# Reading an antibody against a bacterial nucleotidyl transferase domain, one mutation at a time

The target is a polymerase nucleotidyl transferase domain-containing protein from bacteria; the sequence shown may be one domain of it.

Target sequence: MERGTLGSRGERYNQHGDAMSNPAEVLAVLAGHLPELHTHAVSGLWVFGSAARGELRPDSDVDVLVEFDRPVSLFEFSRLRRRLEHLLGRRVDLVTRDALKPQMRERILNEAVRAA

Starting antibody Fv, each chain numbered sequentially from 1: VH: EVQLVESGGGLVQPGGSLRLSCAASGFTFDDYEMNWVRQAPGKGLEWVSYITSSGSMTYYADSVKGRFTISRDNAKNSLYLQMNSLRAEDTAVYYCARAEVYYDDYLTYEYLSYWGQGTLVTVSS VL: DIVMTQSPLSLPVTPGEPASISCRSSQSLLVDDGNSLLDWYLQKPGQSPQLLIYLVSNRYSGVPDRFSGSGSGTDFTLKISRVEAEDVGVYYCMQNLKTITFGQGTRLEIK

Computed backbone of the complex, before any changes:
């Protein structure tokens, strides 16, 4: 098991011209942490946007859609986002279905790839 | 050495505005979530606001929502709290506090490891 | 909201004797891995708060080993095995499960 206190992360991944840009690798990392995701009340997790289309730029956020099996607070939500960022080595834009603009929902659901 | 220095406190009339600053040094500021926590004279601690490391998401206690705005300037290593429509119950010492992240294979958790010295805001006619 | 209730609110202690502070939450702070999201802070006279213990029982850097925390779910205890004059101040528990809320504080005084 690995434990740590996250301090600095700015320069630790600034080499990320090589950051995780492979959609299959993103999905594999997330799928490999399914038990941990369940501890955050996650019942579904999808990748969408440039990562789902294979167009992820080195400094782009990874777009992640989450579904929870119970209500979560904004702090629980923020803790999950930070954990996903740690796992992926990249910034994560984490959203729920209800947070999406209605006009964007159809496009996002059509392109989303289930990770967990 | 981690340092957080609040400033901008003072005396203001009800309905007035005030902007607090928190200058950070001794660490990479844009890696950390930041908080404001306040303490009314002779009273306990009350969390006020939270901002993510990039500034993309902000959170507020119900008592200040709609009146206070947290922001940050990562290029200046500075955290801010814009306080509008001030009320007597906002009288307090305001602390900025750095969130520290703990993690293991199953849990990611935040705690407030470093606090500034505080700046006093007095709202009185 | 999760309400944090501390007792006692005032705790006079003779130096060298133990002290115990209780904190109770209105909801369980337990998460699936068995941890409870509960911290302890100390505010010494004229100073800003400082972290003592995180995740119930982990002493923060520089905190003497006479401080210990225990508990789970809704009931938590901070113990000081042998109170020293420098331990005077107000002790707060804090939950970070849903929002952030503090207990009302326990003032430890030397009698």
């Amino acid at each position: 098991m690995e434990r740590g206190t996250l301090g600095s992360r700015g320069e630790r991944y600034n080499q990320h011209g090589d950051a995780m840009s492979n959609p299959a690798e993103v999905l594999a990392v997330l799928a490999g942490h399914l038990p941990e995701l369940h501890t955050h009340a996650v019942s579904g997790l999808w990748v969408f946007g440039s990562a789902a289309r294979g167009e992820l730029r080195p400094d782009s956020d990874v777009d992640v859609l989450v579904e929870f099996d119970r209500p979560v607070s904004l702090f629980e939500f923020s803790r999950l986002r930070r954990r996903l960022e740690h796992l992926l080595g990249r910034r994560v834009d984490l959203v729920t279905r209800d947070a999406l603009k209605p006009q964007m929902r159809e496009r996002i659901l059509n392109e989303a790839v289930r990770a967990a | 050495e981690v340092q957080l220095v609040e400033s901008g406190g003072g005396l203001v009339q009800p309905g007035g505005s005030l902007r607090l600053s928190c200058a950070a040094s001794g660490f990479t500021f844009d890696d950390y979530e930041m908080n404001w926590v306040r303490q009314a004279p002779g009273k306990g601690l009350e969390w006020v606001s939270y901002i993510t490391s990039s500034g993309s998401m902000t959170y507020y206690a119900d008592s200040v929502k709609g009146r206070f705005t947290i922001s940050r300037d990562n290029a200046k290593n500075s955290l801010y709290l814009q306080m509008n429509s001030l009320r007597a119950e906002d009288t307090a010492v305001y602390y900025c506090a750095r969130a520290e992240v703990y993690y293991d294979d199953y849990l990611t958790y935040e705690y407030l490891s470093y606090w500034g010295q505080g700046t006093l805001v007095t709202v009185s006619s | 909201d999760i309400v944090m209730t501390q007792s006692p609110l005032s705790l006079p202690v003779t130096p060298g004797e133990p002290a115990s502070i209780s904190c109770r939450s209105s909801q369980s702070l337990l998460v699936d891995d068995g941890n409870s999201l509960l911290d302890w802070y100390l505010q010494k006279p004229g100073q800003s708060p400082q972290l003592l213990i995180y995740l119930v029982s982990n002493r923060y850097s520089g905190v003497p080993d006479r401080f210990s925390g225990s508990g789970s779910g809704t009931d938590f205890t901070l113990k000081i095995s042998r109170v020293e004059a420098e331990d005077v101040g107000v002790y707060y528990c804090m939950q970070n499960l849903k929002t952030i809320t503090f207990g009302q504080g326990t003032r430890l005084e030397i009698k």

Every structure and every binding outcome described here is computed by a model; none of it has been measured in an experiment.

## 1. Heavy-chain position 104

What happens when D becomes S at heavy-chain position 104, in the CDR-H3 loop? The mutation is predicted to be tolerated: the design ranks about level with the starting antibody, which stays the reference. Serine is smaller than aspartate and has no negative charge, so a salt bridge made by this side chain would be lost. The model cannot place either version on the target with confidence, however, so no contact can be cited to explain the result.

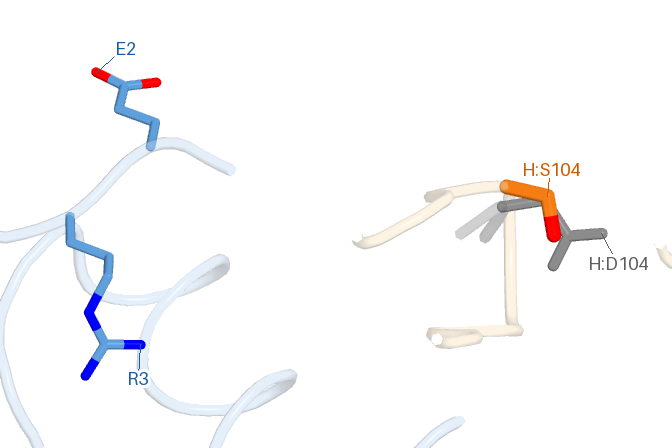
Close-up of heavy-chain D to S at position 104, with the old side chain gray, the new one orange, and target E2 and R3 blue. Each close-up shows one of several predicted models, with close polar atoms joined by dashes; the text goes by what most predictions agree on, which may be fewer bonds.

## 2. Heavy-chain positions 50, 54 and 101

Now take three heavy-chain mutations together: Y to F at position 50 and S to R at position 54, both in CDR-H2, and V to S at position 101 in CDR-H3. Does the antibody gain or lose? The calculation disfavors the trio, and the reference is unchanged. The first removes a hydroxyl, the second adds a positive charge, and the third swaps a greasy side chain for a small polar one. Without a reliable pose before or after, the loss cannot be pinned on any of them.

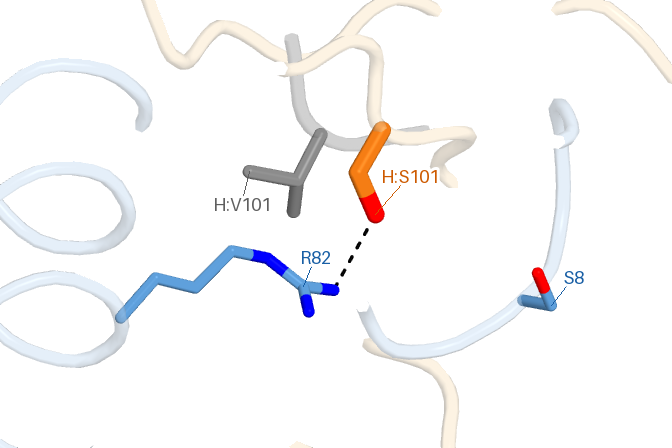
Close-up of heavy-chain V to S at position 101, the old binder laid onto the new pose, with target S8 and R82.

## 3. Light-chain position 96

How much depends on N at light-chain position 96, in CDR-L3, if T takes its place? Little, by the model: the change is neutral, and the reference stays as it was. Both side chains are polar and uncharged, which may be why the swap matters so little. The binding pose is again too uncertain to show what either residue touches.

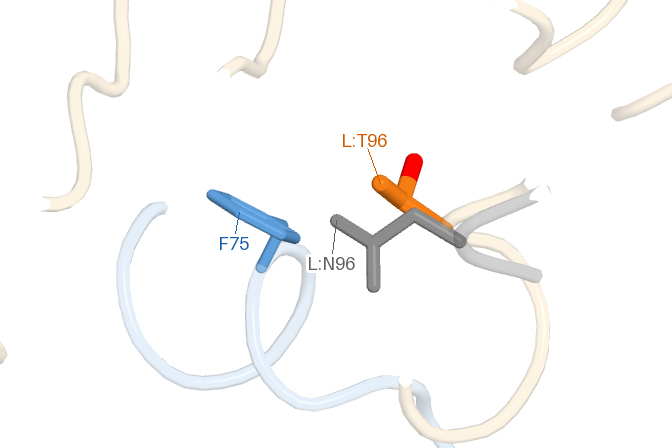
Close-up of light-chain N to T at position 96, the old binder laid onto the new pose, with target F75.

## 4. Heavy-chain positions 103 and 104, light-chain position 37

Can this antibody take more hydrophobic character? Here Y becomes F at heavy-chain position 103 and D becomes F at heavy-chain position 104, both in CDR-H3, while L becomes I at light-chain position 37 in CDR-L1. The combination is less likely to bind, by the model, and is not carried forward. Position 104 changes most, trading a charged side chain for a large aromatic one. That may contribute, but the three mutations are not separated and no trustworthy contacts are available.

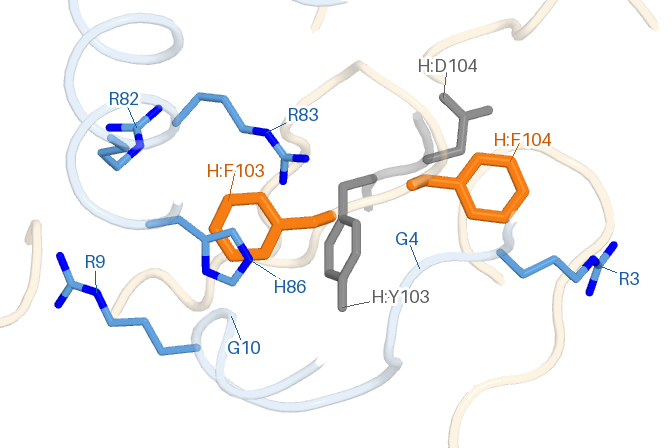
Close-up of heavy-chain Y to F at position 103 and D to F at position 104, with target R3, G4, R9, G10, R82, R83 and H86.

## 5. Heavy-chain positions 50 and 54

What if only two of the mutations from trial 2 are made, Y to F at heavy-chain position 50 and S to R at heavy-chain position 54? This pair is predicted to be tolerated, ranking about even with the reference, which does not change. Trial 2 differs only by also having V to S at position 101, so that third mutation appears to account for the drop there, at least in that setting. The pose remains unresolved, so the contacts cannot say why.

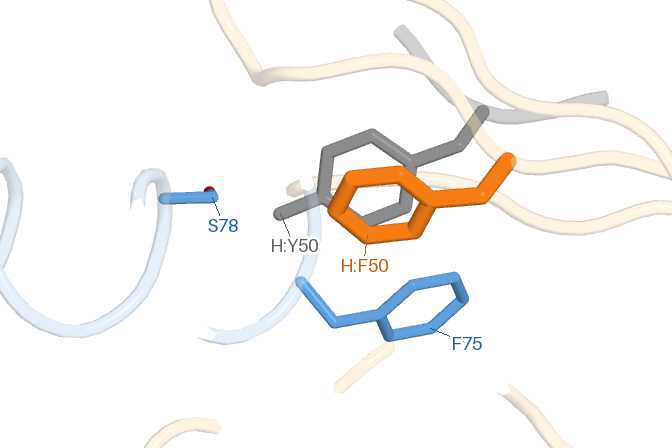
Close-up of heavy-chain Y to F at position 50, with target F75 and S78.

## 6. Heavy-chain position 33, light-chain positions 97 and 100

What does the antibody do with E changed to R at heavy-chain position 33 in CDR-H1, L to Q at light-chain position 97, and I to V at light-chain position 100, the last two in CDR-L3? The set is predicted to be damaging, and the reference is kept. The first mutation reverses a charge, the second makes a greasy side chain polar, and the third only trims one. Charge reversal is the most drastic of these, but the trial does not isolate it, and no dependable contacts settle the matter.

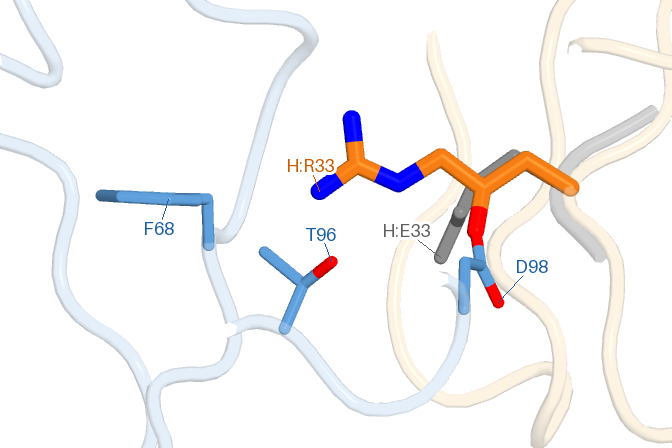
Close-up of heavy-chain E to R at position 33, the old binder laid onto the new pose, with target F68, T96 and D98.

## 7. Heavy-chain positions 53, 57 and 106

Three heavy-chain positions change at once: S to P at 53 and M to R at 57 in CDR-H2, and Y to K at 106 in CDR-H3. Is the result a better binder? The calculation disfavors it, so the reference stands. Proline stiffens the backbone, and the other two mutations each replace an uncharged side chain with a positive one. Any of these could be responsible; the model offers no firm pose to choose between them.

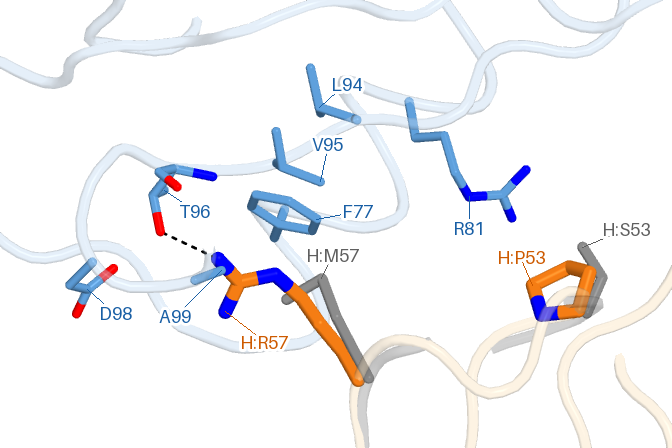
Close-up of heavy-chain M to R at position 57 and S to P at position 53, the old binder laid onto the new pose, with target F77, R81, L94, V95, T96, D98 and A99.

## 8. Heavy-chain positions 54 and 99, light-chain position 99

How does S to R at heavy-chain position 54 fare beside A to F at heavy-chain position 99, in CDR-H3, and T to S at light-chain position 99, in CDR-L3? The trio is predicted to be advantageous. All three mutations are carried forward in a new reference, and the model now gives a confident pose.

In it, heavy-chain R54 forms a salt bridge with target D61, while also lying against target R91, whose charge is the same. Heavy-chain F99 lightly contacts target F75 and R82, and light-chain S99 just reaches F75. The new salt bridge is a plausible source of the gain, but the three contributions are not separated.

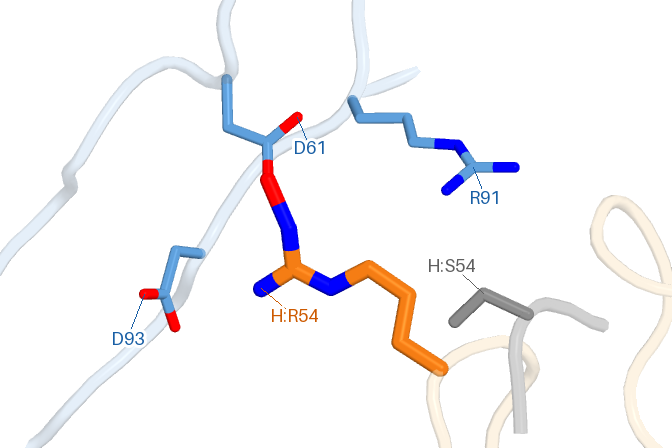
Close-up of heavy-chain S to R at position 54, with target D61, R91 and D93.

## 9. Heavy-chain position 101

With a pose to inspect, what does V to S at heavy-chain position 101 do by itself? The prediction barely moves, and the reference keeps its valine. V101 rests against target R82, whereas the smaller S101 makes only light contact there. Elsewhere, heavy-chain T108 gains contact with target R79, which may offset the loss. The cost suggested by trials 2 and 5 does not reappear in this background.

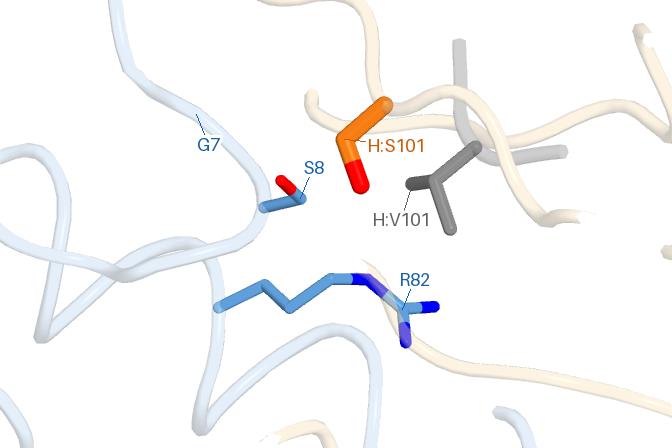
Close-up of heavy-chain V to S at position 101, with target G7, S8 and R82.

## 10. Heavy-chain positions 50, 53 and 101

Suppose V to S at heavy-chain position 101 is joined by Y to F at position 50 and S to D at position 53, both in CDR-H2. Where does the design land? The calculation favors it, and all three mutations enter the reference.

Y50 had hydrogen bonds to target S78 and R82; F50 gives them up and lies against S78. S53 had no lasting contact, while D53 forms a salt bridge with target R81, though target E85, also negative, is close by. S101 still touches R82 only lightly. Heavy-chain E33 gains a hydrogen bond to S78, F99 settles against target F75, and T108 against R79, while heavy-chain W47 loses F75. Since S101 alone was neutral, the acid at 53 is a likely contributor, but F50 is not tested separately here.

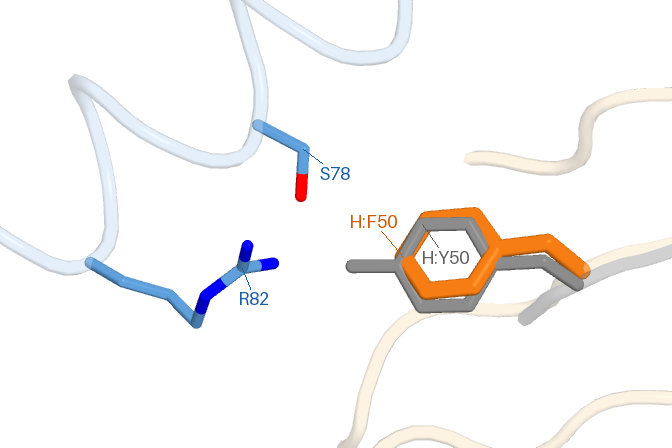
Close-up of heavy-chain Y to F at position 50, the old binder laid onto the new pose, with target S78 and R82.

## 11. Light-chain position 37

Does it matter if L is shortened to V at light-chain position 37, in CDR-L1? It does: the mutant is less likely to bind, by the model, and leucine stays in the reference. L37 only grazes target R79, and V37 has no stable contact at all, probably because its side chain is shorter. Heavy-chain Y103 gains contact with target R83 and heavy-chain E110 with R79, yet these additions do not rescue the prediction.

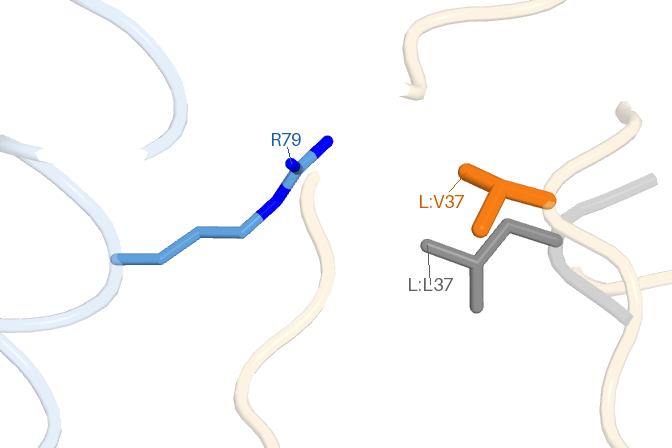
Close-up of light-chain L to V at position 37, with target R79.

## 12. Heavy-chain positions 53 and 103

What follows from changing D to N at heavy-chain position 53 and Y to E at heavy-chain position 103 together? The pair is predicted to be severely damaging, and the reference does not move. D53 loses its salt bridge, leaving N53 in slight contact with target R81. Y103 had lain against target H86; E103 touches H86 and R82 only weakly. Heavy-chain E33 also loses its hydrogen bond to target S78, although S101 gains one to R82. Asparagine has no negative charge to offer an arginine, which may explain part of the fall, but this trial cannot divide the blame.

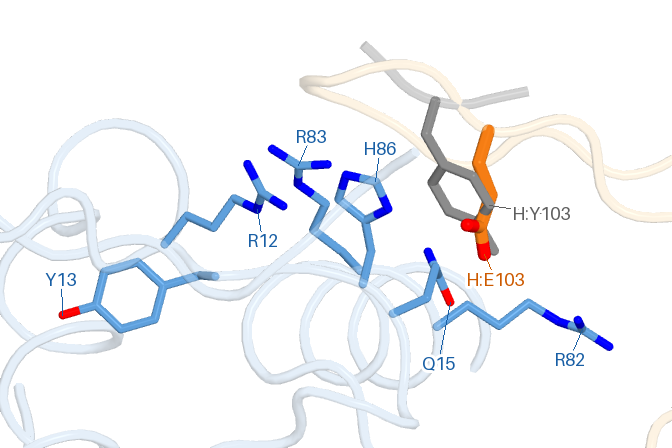
Close-up of heavy-chain Y to E at position 103, with target R12, Y13, Q15, R82, R83 and H86.

## 13. Heavy-chain position 53

And if D to N at heavy-chain position 53 is the only mutation? The calculation strongly disfavors this one too, and D53 remains in the reference. The two side chains are nearly the same size, so the missing negative charge, and with it the salt bridge to target R81, is the likely reason. The model no longer finds a confident pose. This mutation is therefore enough for a large predicted loss, while the separate effect of E103 in trial 12 stays unknown.

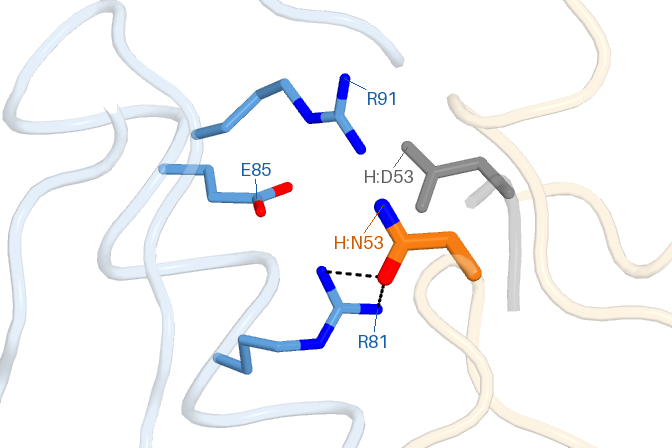
Close-up of heavy-chain D to N at position 53, with target R81, E85 and R91.

## 14. Heavy-chain positions 55 and 110

One mutation adds a charge and the other removes one: G to R at heavy-chain position 55, in CDR-H2, and E to N at heavy-chain position 110, in CDR-H3. How do they balance? Together they are predicted to be advantageous, and both join the reference.

G55 had no lasting contact; R55 forms a salt bridge with target D93. E110 had salt bridges with target R79 and R82, and N110 keeps only a faint touch on R79. Heavy-chain W47 regains target F75, while F50 and T52 now lie against target L74. The new charge pair may outweigh the lost ones, but neither mutation is tested alone.

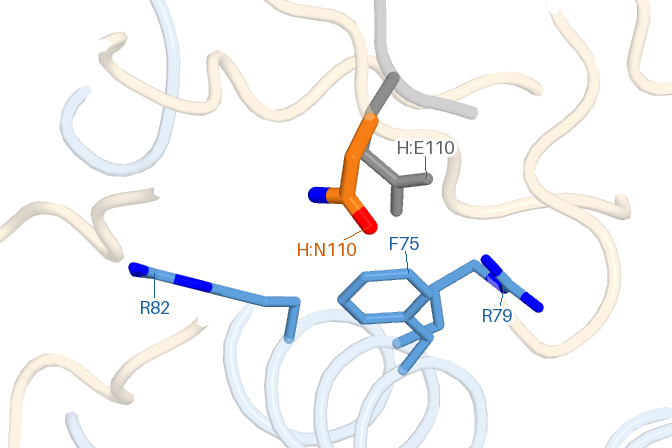
Close-up of heavy-chain E to N at position 110, with target F75, R79 and R82.

## 15. Light-chain position 54

Can a framework residue with no lasting target contact be put to work by changing Y to E at light-chain position 54? The model marks this mutant down, and Y54 stays in the reference. E54 does form a salt bridge with target R9, a sensible pairing of opposite charges. Heavy-chain T108 loses its contact with target R83, but that hardly accounts for the result; the contacts leave it largely unexplained.

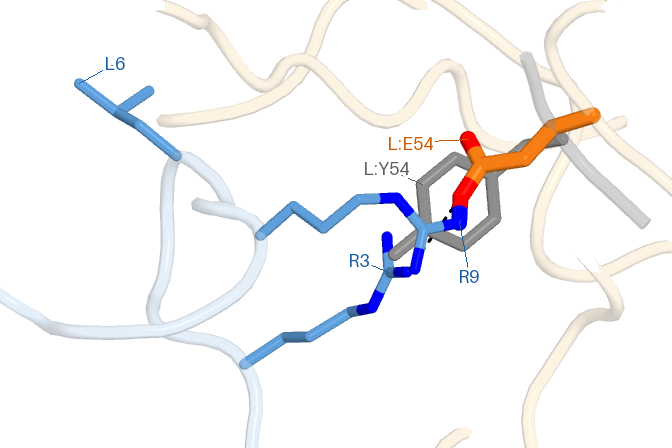
Close-up of light-chain Y to E at position 54, with target R3, L6 and R9.

## 16. Light-chain position 32

What does D to N at light-chain position 32, in CDR-L1, change? It is favored by the calculation and becomes part of the reference. D32 sits against target T39, while N32 has no stable contact, so the gain does not come from a new partner at this position. Heavy-chain E33 regains contact with target R82, which may help, but the contacts do not fully explain the improvement.

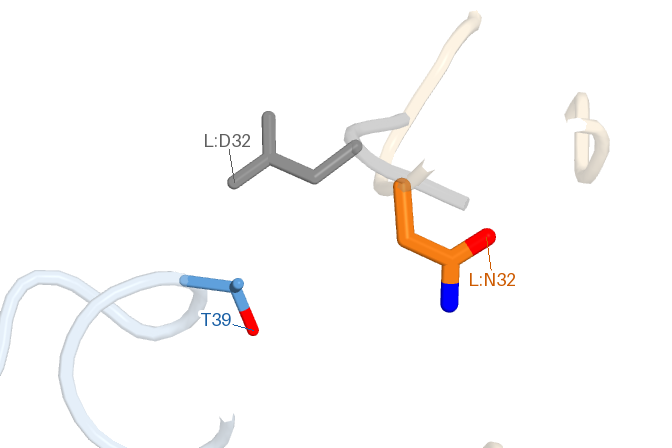
Close-up of light-chain D to N at position 32, with target T39.

## The design after the last trial

The reference after trial 16 is the best design overall, and it is predicted to be far better than the starting antibody. Its heavy chain carries F50, D53, R54, R55, F99, S101 and N110; its light chain carries N32 and S99.

Final design: VH: EVQLVESGGGLVQPGGSLRLSCAASGFTFDDYEMNWVRQAPGKGLEWVSFITDRRSMTYYADSVKGRFTISRDNAKNSLYLQMNSLRAEDTAVYYCARFESYYDDYLTYNYLSYWGQGTLVTVSS VL: DIVMTQSPLSLPVTPGEPASISCRSSQSLLVNDGNSLLDWYLQKPGQSPQLLIYLVSNRYSGVPDRFSGSGSGTDFTLKISRVEAEDVGVYYCMQNLKSITFGQGTRLEIK

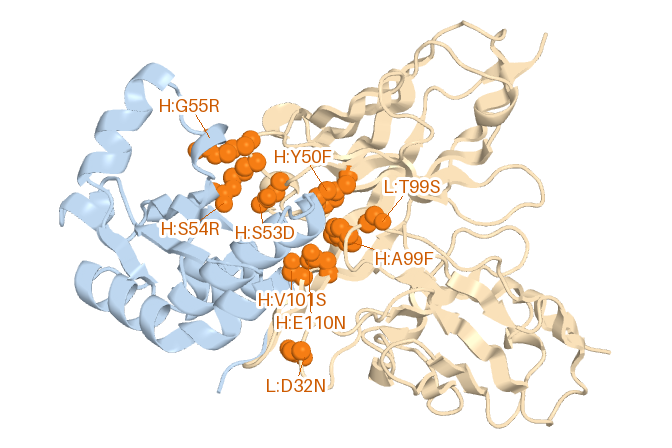
The whole final complex, with the target pale blue, the binder pale orange, and the side chains that differ from the start shown as orange spheres.

## What this target wants from a binder

The predictions favor matching charge to charge along CDR-H2. Position 53 has the clearest evidence: it needs an acid facing target R81 and R82, and neutral asparagine is heavily penalized. Arginines at 54 and 55 suit target D61, E85 and D93, though each arrived with other mutations, and R54 also sits near the like-charged R91. In CDR-H1, D31 and E33 face target arginines as well; arginine at 33 appears only in a losing combination.

Around target L74 and F75, the predictions favor hydrophobic and aromatic side chains: heavy-chain W47, F50, M57, Y59 and F99, with light-chain I100. Light-chain L37 should keep its length to reach target R79.

In CDR-H3, the backbone at 104, 105 and 107 bonds to target R83, which may be why serine was tolerated at 104. Serine at 101 is acceptable in the later designs, where it finally hydrogen-bonds to R82.

The main thing to avoid is removing the charge at heavy-chain 53. It is also unwise to count salt bridges alone: light-chain E54 gains one and ranks worse, while the pair containing N110 loses two and ranks better.